An arginine in a loop of the exodeoxyribonuclease 7 small subunit from Mycobacterium avium stands out at this binding site, where side chains from both the heavy and light chains of an antibody Fv gather around it. All structures and outcomes here are computed rather than measured, with changes in binding reflecting how a predictive model rates each interface.

Target sequence: MANNKKDEQAAAATPISRLGYEACRDELIEVVRQLEQGGLDLDASLNLWERGEQLAKRCEEHLAGARKRIEDALAAGEADDD

Starting design: VH: EVQLVQSGAEVKKPGESLKISCKGSGYNFTAYYIGWVRQMPGKGLEWMGIIFPFLSYATYSPSFQGQVTISADKSITTAYLQWSSLKASDTAMYYCARAFESVYLDYWGQGTLVTVSS VL: DIVMTQTPLSSPVTLGQPASISCRSSQSLLDVFGEIDLSWLQQRPGQPPRLLIYDDSNRASGVPDRFSGSGAGTDFTLKISRVEAEDVGVYYCMQVLEYPHTFGGGTKVEIK

Structure prediction before any mutation:
Amino acid sequence: MANNKKDEQAAAATPISRLGYEACRDELIEVVRQLEQGGLDLDASLNLWERGEQLAKRCEEHLAGARKRIEDALAAGEADDD
Amino acid sequence: EVQLVQSGAEVKKPGESLKISCKGSGYNFTAYYIGWVRQMPGKGLEWMGIIFPFLSYATYSPSFQGQVTISADKSITTAYLQWSSLKASDTAMYYCARAFESVYLDYWGQGTLVTVSS
Amino acid sequence: DIVMTQTPLSSPVTLGQPASISCRSSQSLLDVFGEIDLSWLQQRPGQPPRLLIYDDSNRASGVPDRFSGSGAGTDFTLKISRVEAEDVGVYYCMQVLEYPHTFGGGTKVEIK
């Protein structure tokens, strides 16, 4: 039995790929709140921490994508001048 | 087969409370967001909000913030929509739907008709 | 909030003829990853909505290839190449770029 495959898909395969920046940020704040609240066993805490790491990475990806879009818009304006 | 089965139709009076349910089966319930959508009689669709059952964390449309509560119970794979005090203007069909890739509503419940009349 | 505007409100179509439904958003639905965060839903009379198209142009599972979506920027189109009797219903566009997610007002397709 591939026990980690289904459990991983349940917890780690939780799709955040389409969440916008604000949604990711707000969920990350909630993850931190739940971790700080305490009272979770080790497995629950690790799953929650992993979700928080995924959300933080996604927030960084959104910020990098926004910077890239701005850089491309500025380059396109310069190309038009040339 | 993915299914979302909603609780039955409700007839209520203004001021009464109500909690309707949406039971998911055939998939990993905690891995998907569940959205709630209102459809007033003869009208279009309105996004009320969404919940991620893994976190028990709900996000609401501003139009519904403070008007309803969205919740979930992972142990029985069920999401809920509830009112503390119904108004006649709450008369509508209410749908739950699972969110593919966290945003696209791919599987829908059959709807719960809520009628609020004095 | 992103406002979604659909036209027409009603589209009576002869059986076997094409239908075209327009949706316009109040801002671009292109996300920072270069993808278009738009879906189309179909609601047949007396039924819950059904996902037809996601990501602007991808058909959901089980959706016939006579349905196609396209768009750019703020203008999106759902096309039915040859309308069949089972296509009667109301069609909604839905943006999923940011919360709150919002729907267009709907377009009723009917056989004349």
């Amino acid at each position: 039995m591939a026990n980690n495959k289904k459990d991983e898909q349940a917890a780690a395969a939780t799709p955040i790929s389409r969440l916008g920046y604000e949604a990711c940020r707000d969920e990350l704040i909630e993850v931190v709140r739940q971790l700080e609240q305490g009272g979770l066993d080790l497995d629950a805490s690790l799953n929650l921490w992993e979700r928080g790491e995924q959300l933080a990475k996604r927030c960084e990806e959104h910020l990098a994508g926004a910077r890239k879009r701005i850089e491309d818009a500025l380059a396109a304006g310069e190309a038009d001048d040339d | 087969e993915v299914q979302l089965v909603q609780s039955g139709a409700e007839v209520k009076k203004p001021g009464e409370s109500l909690k309707i349910s949406c039971k998911g089966s055939g998939y990993n319930f905690t891995a998907y967001y569940i959205g709630w959508v209102r459809q007033m009689p003869g009208k279009g669709l309105e996004w009320m909000g969404i919940i991620f059952p893994f976190l028990s964390y709900a996000t609401y449309s501003p139009s519904f913030q403070g008007q309803v509560t969205i919740s979930a119970d992972k142990s029985i794979t069920t999401a809920y929509l509830q009112w503390s005090s119904l108004k006649a203007s709450d008369t509508a069909m209410y749908y739950c739907a699972r969110a593919f890739e966290s945003v696209y509503l791919d599987y829908w419940g059959q709807g719960t008709l809520v009628t609020v009349s004095s | 909030d992103i406002v979604m505007t659909q036209t027409p409100l009603s589209s009576p179509v002869t059986l076997g003829q094409p239908a075209s439904i327009s949706c316009r958003s109040s801002q671009s639905l292109l996300d920072v990853f270069g993808e278009i965060d738009l879906s189309w839903l179909q609601q047949r009379p007396g039924q819950p909505p059904r996902l037809l198209i996601y990501d602007d142009s991808n058909r959901a599972s089980g959706v016939p290839d006579r349905f196609s979506g396209s768009g750019a920027g703020t203008d999106f189109t759902l096309k039915i190449s040859r309308v069949e009797a089972e296509d009667v219903g109301v069609y909604y566009c839905m943006q999923v770029l940011e919360y709150p997610h919002t729907f267009g007002g709907g377009t009723k397709v009917e056989i004349k």

That arginine is target Arg18. Residues are numbered sequentially along each chain, without an antibody numbering scheme. Each variant is compared with its parent, the best design so far.

## Heavy V103E

Q: What follows from placing glutamate in CDR-H3 with heavy V103E?

A: Predicted binding is much weaker. Heavy Val103 rests against target Arg18 in the parent, while the variant has no reliable bound arrangement. Although glutamate can pair with arginine, this position may need a compact, nonpolar side chain.

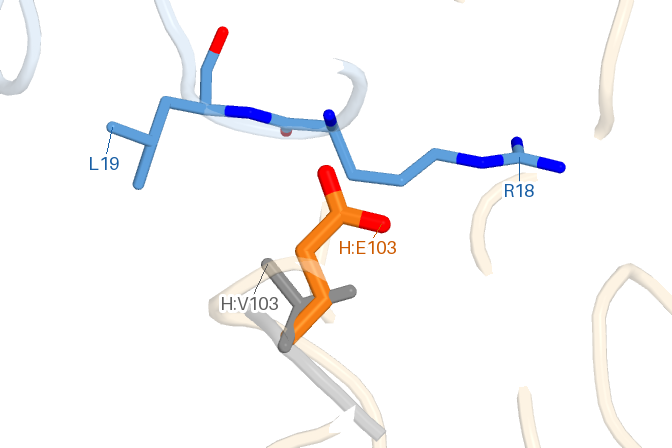
Heavy V103E is laid onto the parent's pose, with the old side chain gray, the new one orange, and target Arg18 and Leu19 blue. These views use one predicted model apiece and draw its polar contacts as dashes; some don't hold up in repeat predictions, and the text doesn't count them.

## Light D31Y

Q: How does light D31Y, in CDR-L1, fare?

A: It comes out far behind in the prediction. Light Asp31 has a backbone hydrogen bond with target Arg69, and the tyrosine variant cannot be placed with confidence. A backbone contact does not readily explain this, though aspartate may help shape the loop.

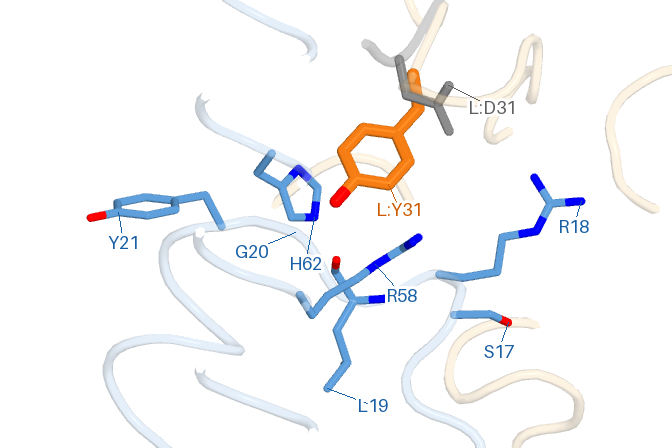
Light D31Y is overlaid on the parent's pose, with target residues including Arg18, Arg58 and His62.

## Heavy Y33F

Q: Heavy Y33F removes a hydroxyl from CDR-H1. What is the effect?

A: The variant is a far poorer predicted binder, with no dependable pose. Heavy Tyr33 lies against target Leu19 and Glu27 and hydrogen-bonds to Glu27 and Arg51. Phenylalanine keeps the ring, so the hydroxyl's bonds are the likely loss.

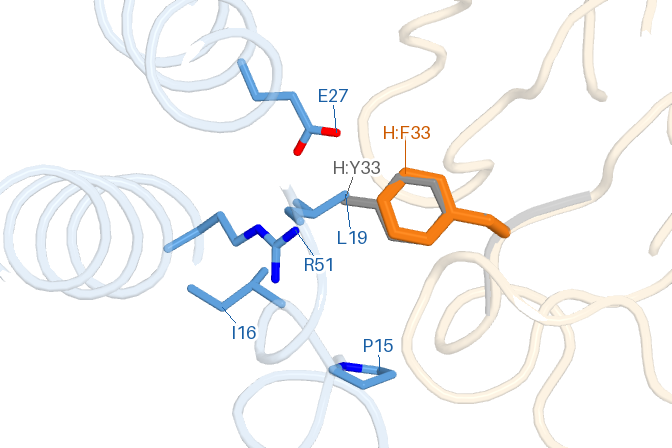
Heavy Y33F is set onto the parent's pose beside target Leu19, Glu27 and Arg51.

## Light E35W

Q: What happens when light E35W exchanges an acid for an aromatic side chain in CDR-L1?

A: Predicted binding is stronger, and this variant becomes the parent. Light Glu35 touches target Arg18 and forms a salt bridge with it, whereas tryptophan keeps only the packing. The pose shifts, and heavy Tyr104 also meets Arg18. A broad ring may suit the arginine's flat charged group better than one more acid does.

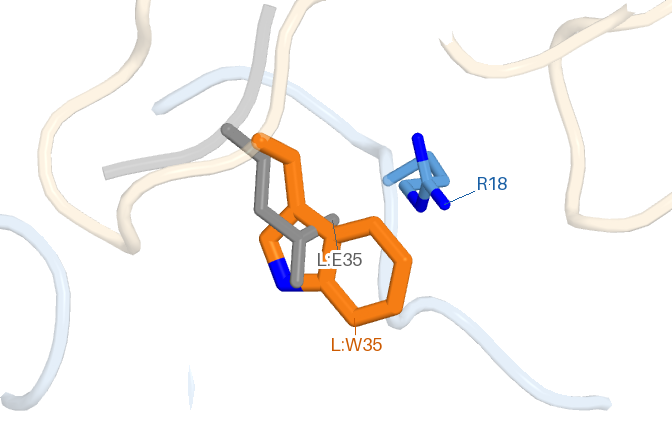
Light E35W is shown with target Arg18.

## Light D55W

Q: How does tryptophan do in CDR-L2, as light D55W?

A: It falls far behind in the prediction. Light Asp55 forms a salt bridge with target Arg18, and no trustworthy complex emerges after the replacement. Lost charge, added bulk or both could be responsible.

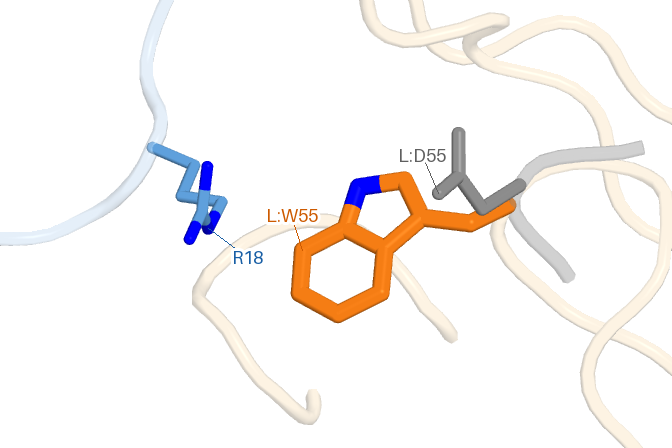
Light D55W appears beside target Arg18.

## Heavy Y33S

Q: Heavy Y33S keeps a hydroxyl but omits the ring. How does it compare?

A: Predicted binding is much weaker, and the pose is uncertain. Serine is probably too short to reach target Glu27 and Arg51 as tyrosine does, and it offers little surface to target Leu19.

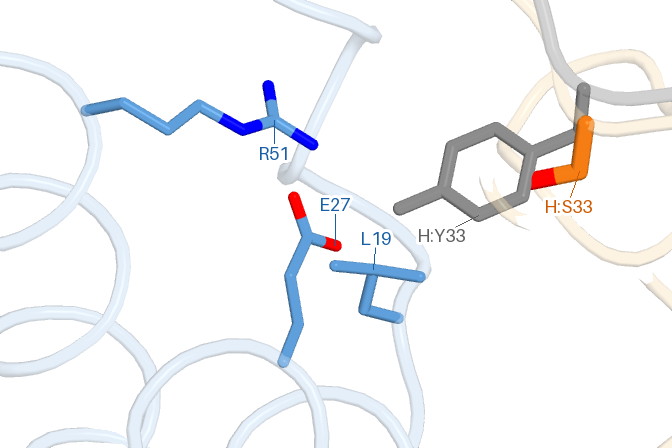
Heavy Y33S is drawn with target Leu19, Glu27 and Arg51.

## Heavy F54K

Q: What does lysine do in CDR-H2, as heavy F54K?

A: It makes a far poorer predicted binder. Heavy Phe54 nestles among target Ala11, Ala12, Asn47, Leu48 and Arg51, while the variant finds no convincing placement. A flexible, positive side chain plausibly fits badly on a largely nonpolar patch bordered by arginine.

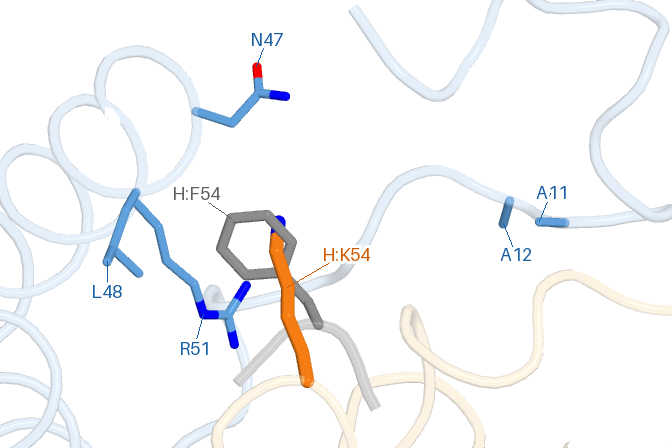
Heavy F54K is shown among target Ala11, Ala12, Asn47, Leu48 and Arg51.

## Heavy S102M

Q: Where does heavy S102M, in CDR-H3, rank?

A: It comes out behind in the prediction. Heavy Ser102 hydrogen-bonds to the backbone of target Pro15 and touches Leu19, and methionine retains only the Leu19 contact. Elsewhere, heavy Thr30 gains a bond to the backbone of target Asp7, and heavy Phe54 reaches target Glu8. Methionine may be too bulky to sit comfortably against the target loop.

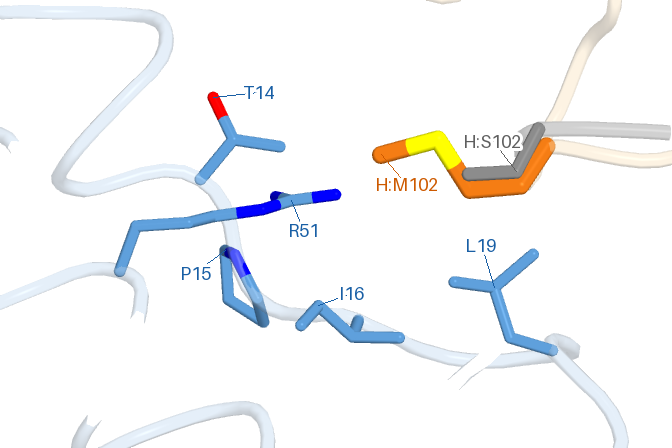
Heavy S102M appears with target residues including Pro15, Ile16 and Leu19.

## Light D37L

Q: Light D37L trades an acid for leucine in CDR-L1. What results?

A: This is a better predicted binder, and the replacement is carried forward. The salt bridge from light Asp37 to target Arg18 gives way to leucine packing. Arg18 also loses its salt bridge with heavy Glu101 and its contact with heavy Tyr104. Nonpolar contact here may be worth more than a charge pair that is costly to shield from water.

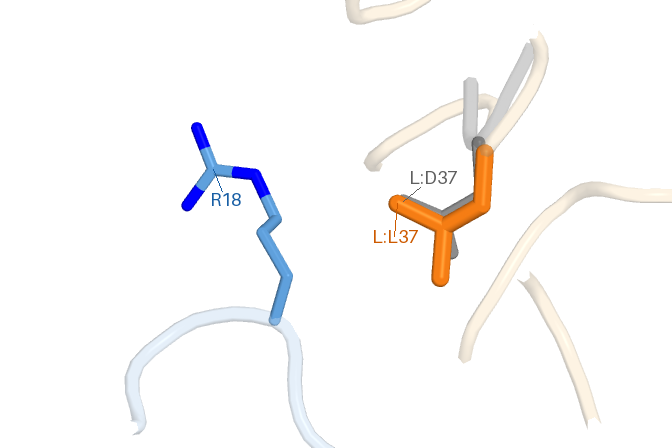
Light D37L is drawn next to target Arg18.

## Heavy S102P

Q: How does proline fare in CDR-H3, as heavy S102P?

A: It comes out ahead in the prediction, giving the new parent. Proline forgoes serine's bond to target Pro15 but touches Ile16 as well as Leu19. Heavy Thr30 and Phe54 gain contact with target Ala11, heavy Ala31 gains a backbone hydrogen bond with target Thr14, and heavy Tyr33 leaves target Leu19. The compact ring may steady CDR-H3 while fitting this nonpolar surface.

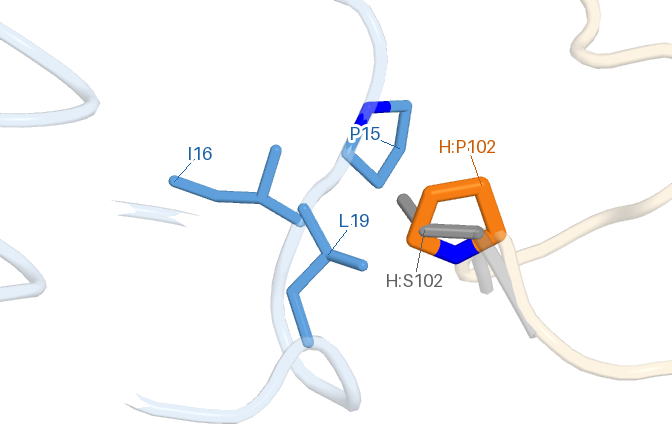
Heavy S102P is shown with target Pro15, Ile16 and Leu19.

## Heavy E101H

Q: What is the effect of the neighbouring replacement, heavy E101H?

A: Predicted binding is much weaker. In the parent, heavy Glu101 hydrogen-bonds to target Ser17 and pairs backbone to backbone with Arg18. Histidine still touches Arg18 and hydrogen-bonds to it, but both original bonds disappear. The pose moves, and despite new packing elsewhere, heavy Asn28 and Thr30 lose target Asp7 and Ala11. Glutamate seems to keep CDR-H3 aligned with the target loop.

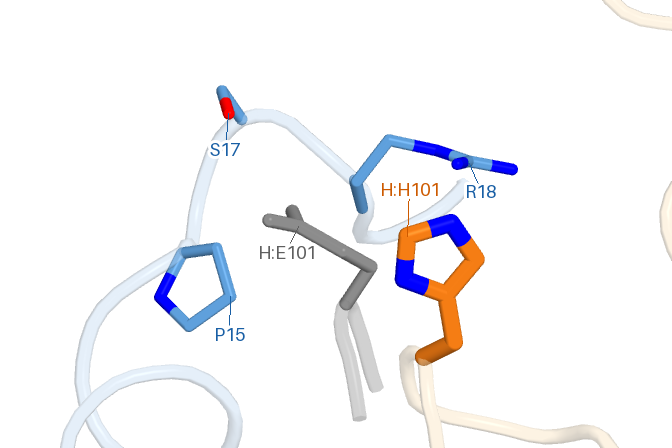
Heavy E101H appears beside target Pro15, Ser17 and Arg18.

## Heavy V103L

Q: Heavy V103L adds one carbon to a CDR-H3 side chain. How does it compare?

A: It lands far behind in the prediction. Valine touches target Arg18 and Leu19, whereas leucine meets only Leu19. The binder shifts, gaining contacts with target Ala13, Thr14 and Glu27 but losing those of heavy Asn28 and Thr30 with target Asp7 and Ala11. Together with V103E, this suggests little room for a longer side chain.

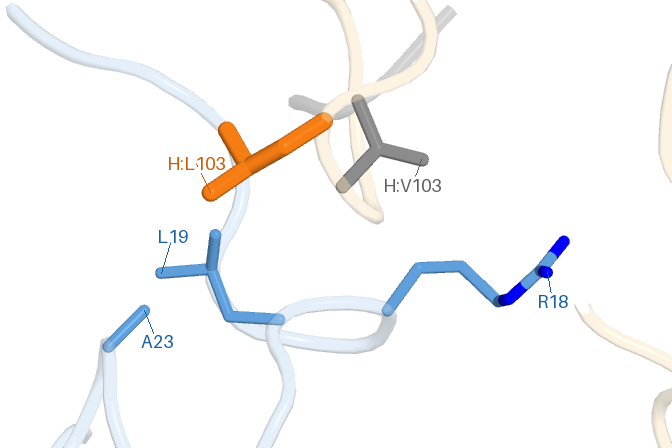
Heavy V103L is drawn with target Arg18, Leu19 and Ala23.

## Heavy P102F

Q: What happens with an aromatic ring in CDR-H3, as heavy P102F?

A: The variant is a poorer predicted binder. Phenylalanine adds target Pro15 and Ser17 to proline's contacts, and heavy Tyr33 regains target Leu19, but heavy Ala31 loses its bond with target Thr14. As with methionine, bulk may disturb the surrounding fit.

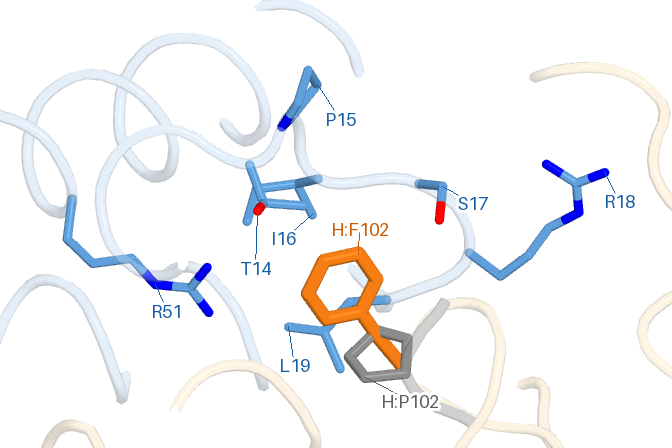
Heavy P102F is shown with target residues including Thr14, Pro15, Ile16, Ser17 and Leu19.

## Heavy Y57D

Q: How does an acid do in CDR-H2, as heavy Y57D?

A: Predicted binding is far weaker, with no reliable pose. Heavy Tyr57 lies against target Asp26, Glu27 and Glu30, an acidic stretch of helix that would probably repel aspartate.

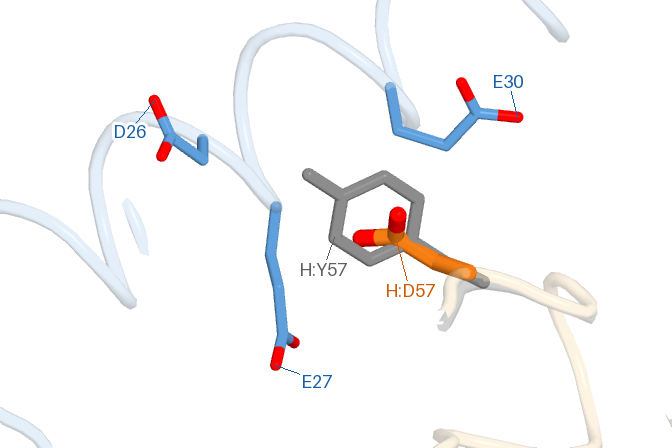
Heavy Y57D is laid onto the parent's pose by target Asp26, Glu27 and Glu30.

## Heavy Y33D

Q: Where does heavy Y33D, in CDR-H1, rank?

A: It comes out far behind in the prediction and cannot be positioned confidently. Heavy Tyr33 bonds to target Glu27 and Arg51. Aspartate might attract the arginine, but it probably lacks the reach and may repel the glutamate.

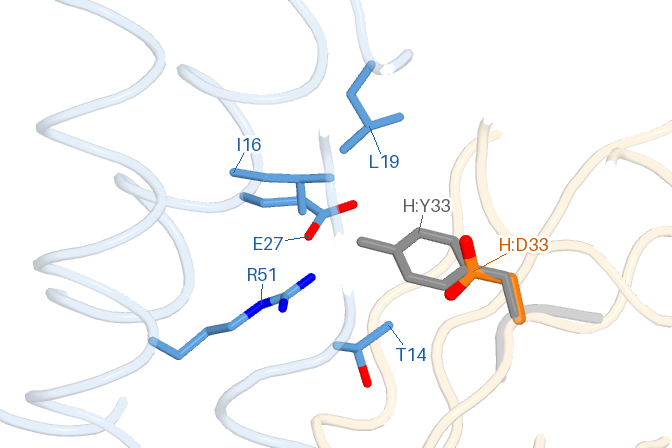
Heavy Y33D is overlaid on the parent's pose, with target residues including Glu27 and Arg51.

## Heavy Y57Q

Q: What does a neutral amide do in CDR-H2, as heavy Y57Q?

A: Predicted binding is about unchanged, and the parent stays. Glutamine gives up tyrosine's packing against target Asp26 and Glu27, keeps contact with Glu30 and hydrogen-bonds to the Asp26 backbone. The ring therefore appears dispensable when another uncharged side chain can reach the helix.

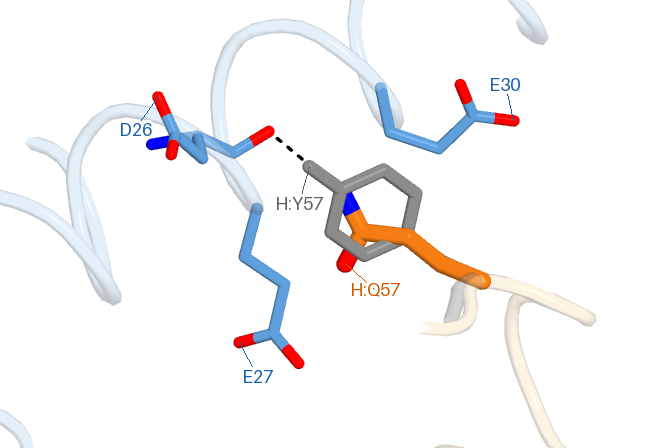
Heavy Y57Q appears with target Asp26, Glu27 and Glu30.

## What the predictions favor

The best design combines light E35W/D37L with heavy S102P and is a far better predicted binder than the start.

Final design: VH: EVQLVQSGAEVKKPGESLKISCKGSGYNFTAYYIGWVRQMPGKGLEWMGIIFPFLSYATYSPSFQGQVTISADKSITTAYLQWSSLKASDTAMYYCARAFEPVYLDYWGQGTLVTVSS VL: DIVMTQTPLSSPVTLGQPASISCRSSQSLLDVFGWILLSWLQQRPGQPPRLLIYDDSNRASGVPDRFSGSGAGTDFTLKISRVEAEDVGVYYCMQVLEYPHTFGGGTKVEIK

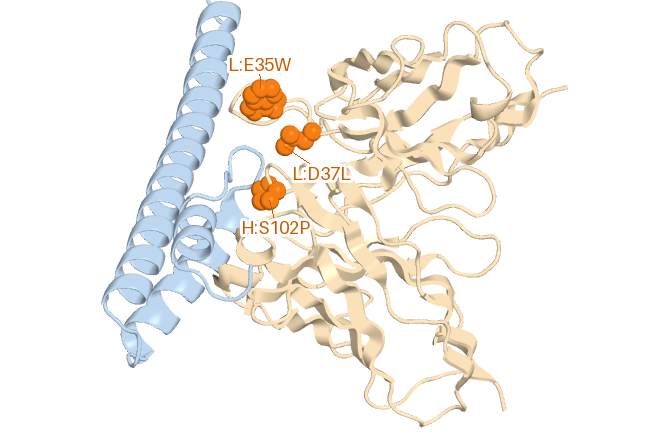
The final complex shows the target in pale blue and the binder in pale orange, with side chains that differ from the start as orange spheres.

Around target Arg18, the predictions favor mixed chemistry: an aromatic at light 35, a nonpolar side chain at light 37 and a salt-bridging aspartate at light 55. Along the same target loop, they prefer hydrogen-bonding glutamate at heavy 101, followed by compact proline and valine. Against the helices, they favor tyrosine at heavy 33 to link target Glu27 and Arg51, phenylalanine at heavy 54, and uncharged tyrosine or glutamine at heavy 57.

They disfavor larger side chains at heavy 102 and 103, histidine at heavy 101, bulky aromatics at light 31 and 55, lysine at heavy 54, aspartate at heavy 57, and removing either the ring or the hydroxyl of heavy Tyr33.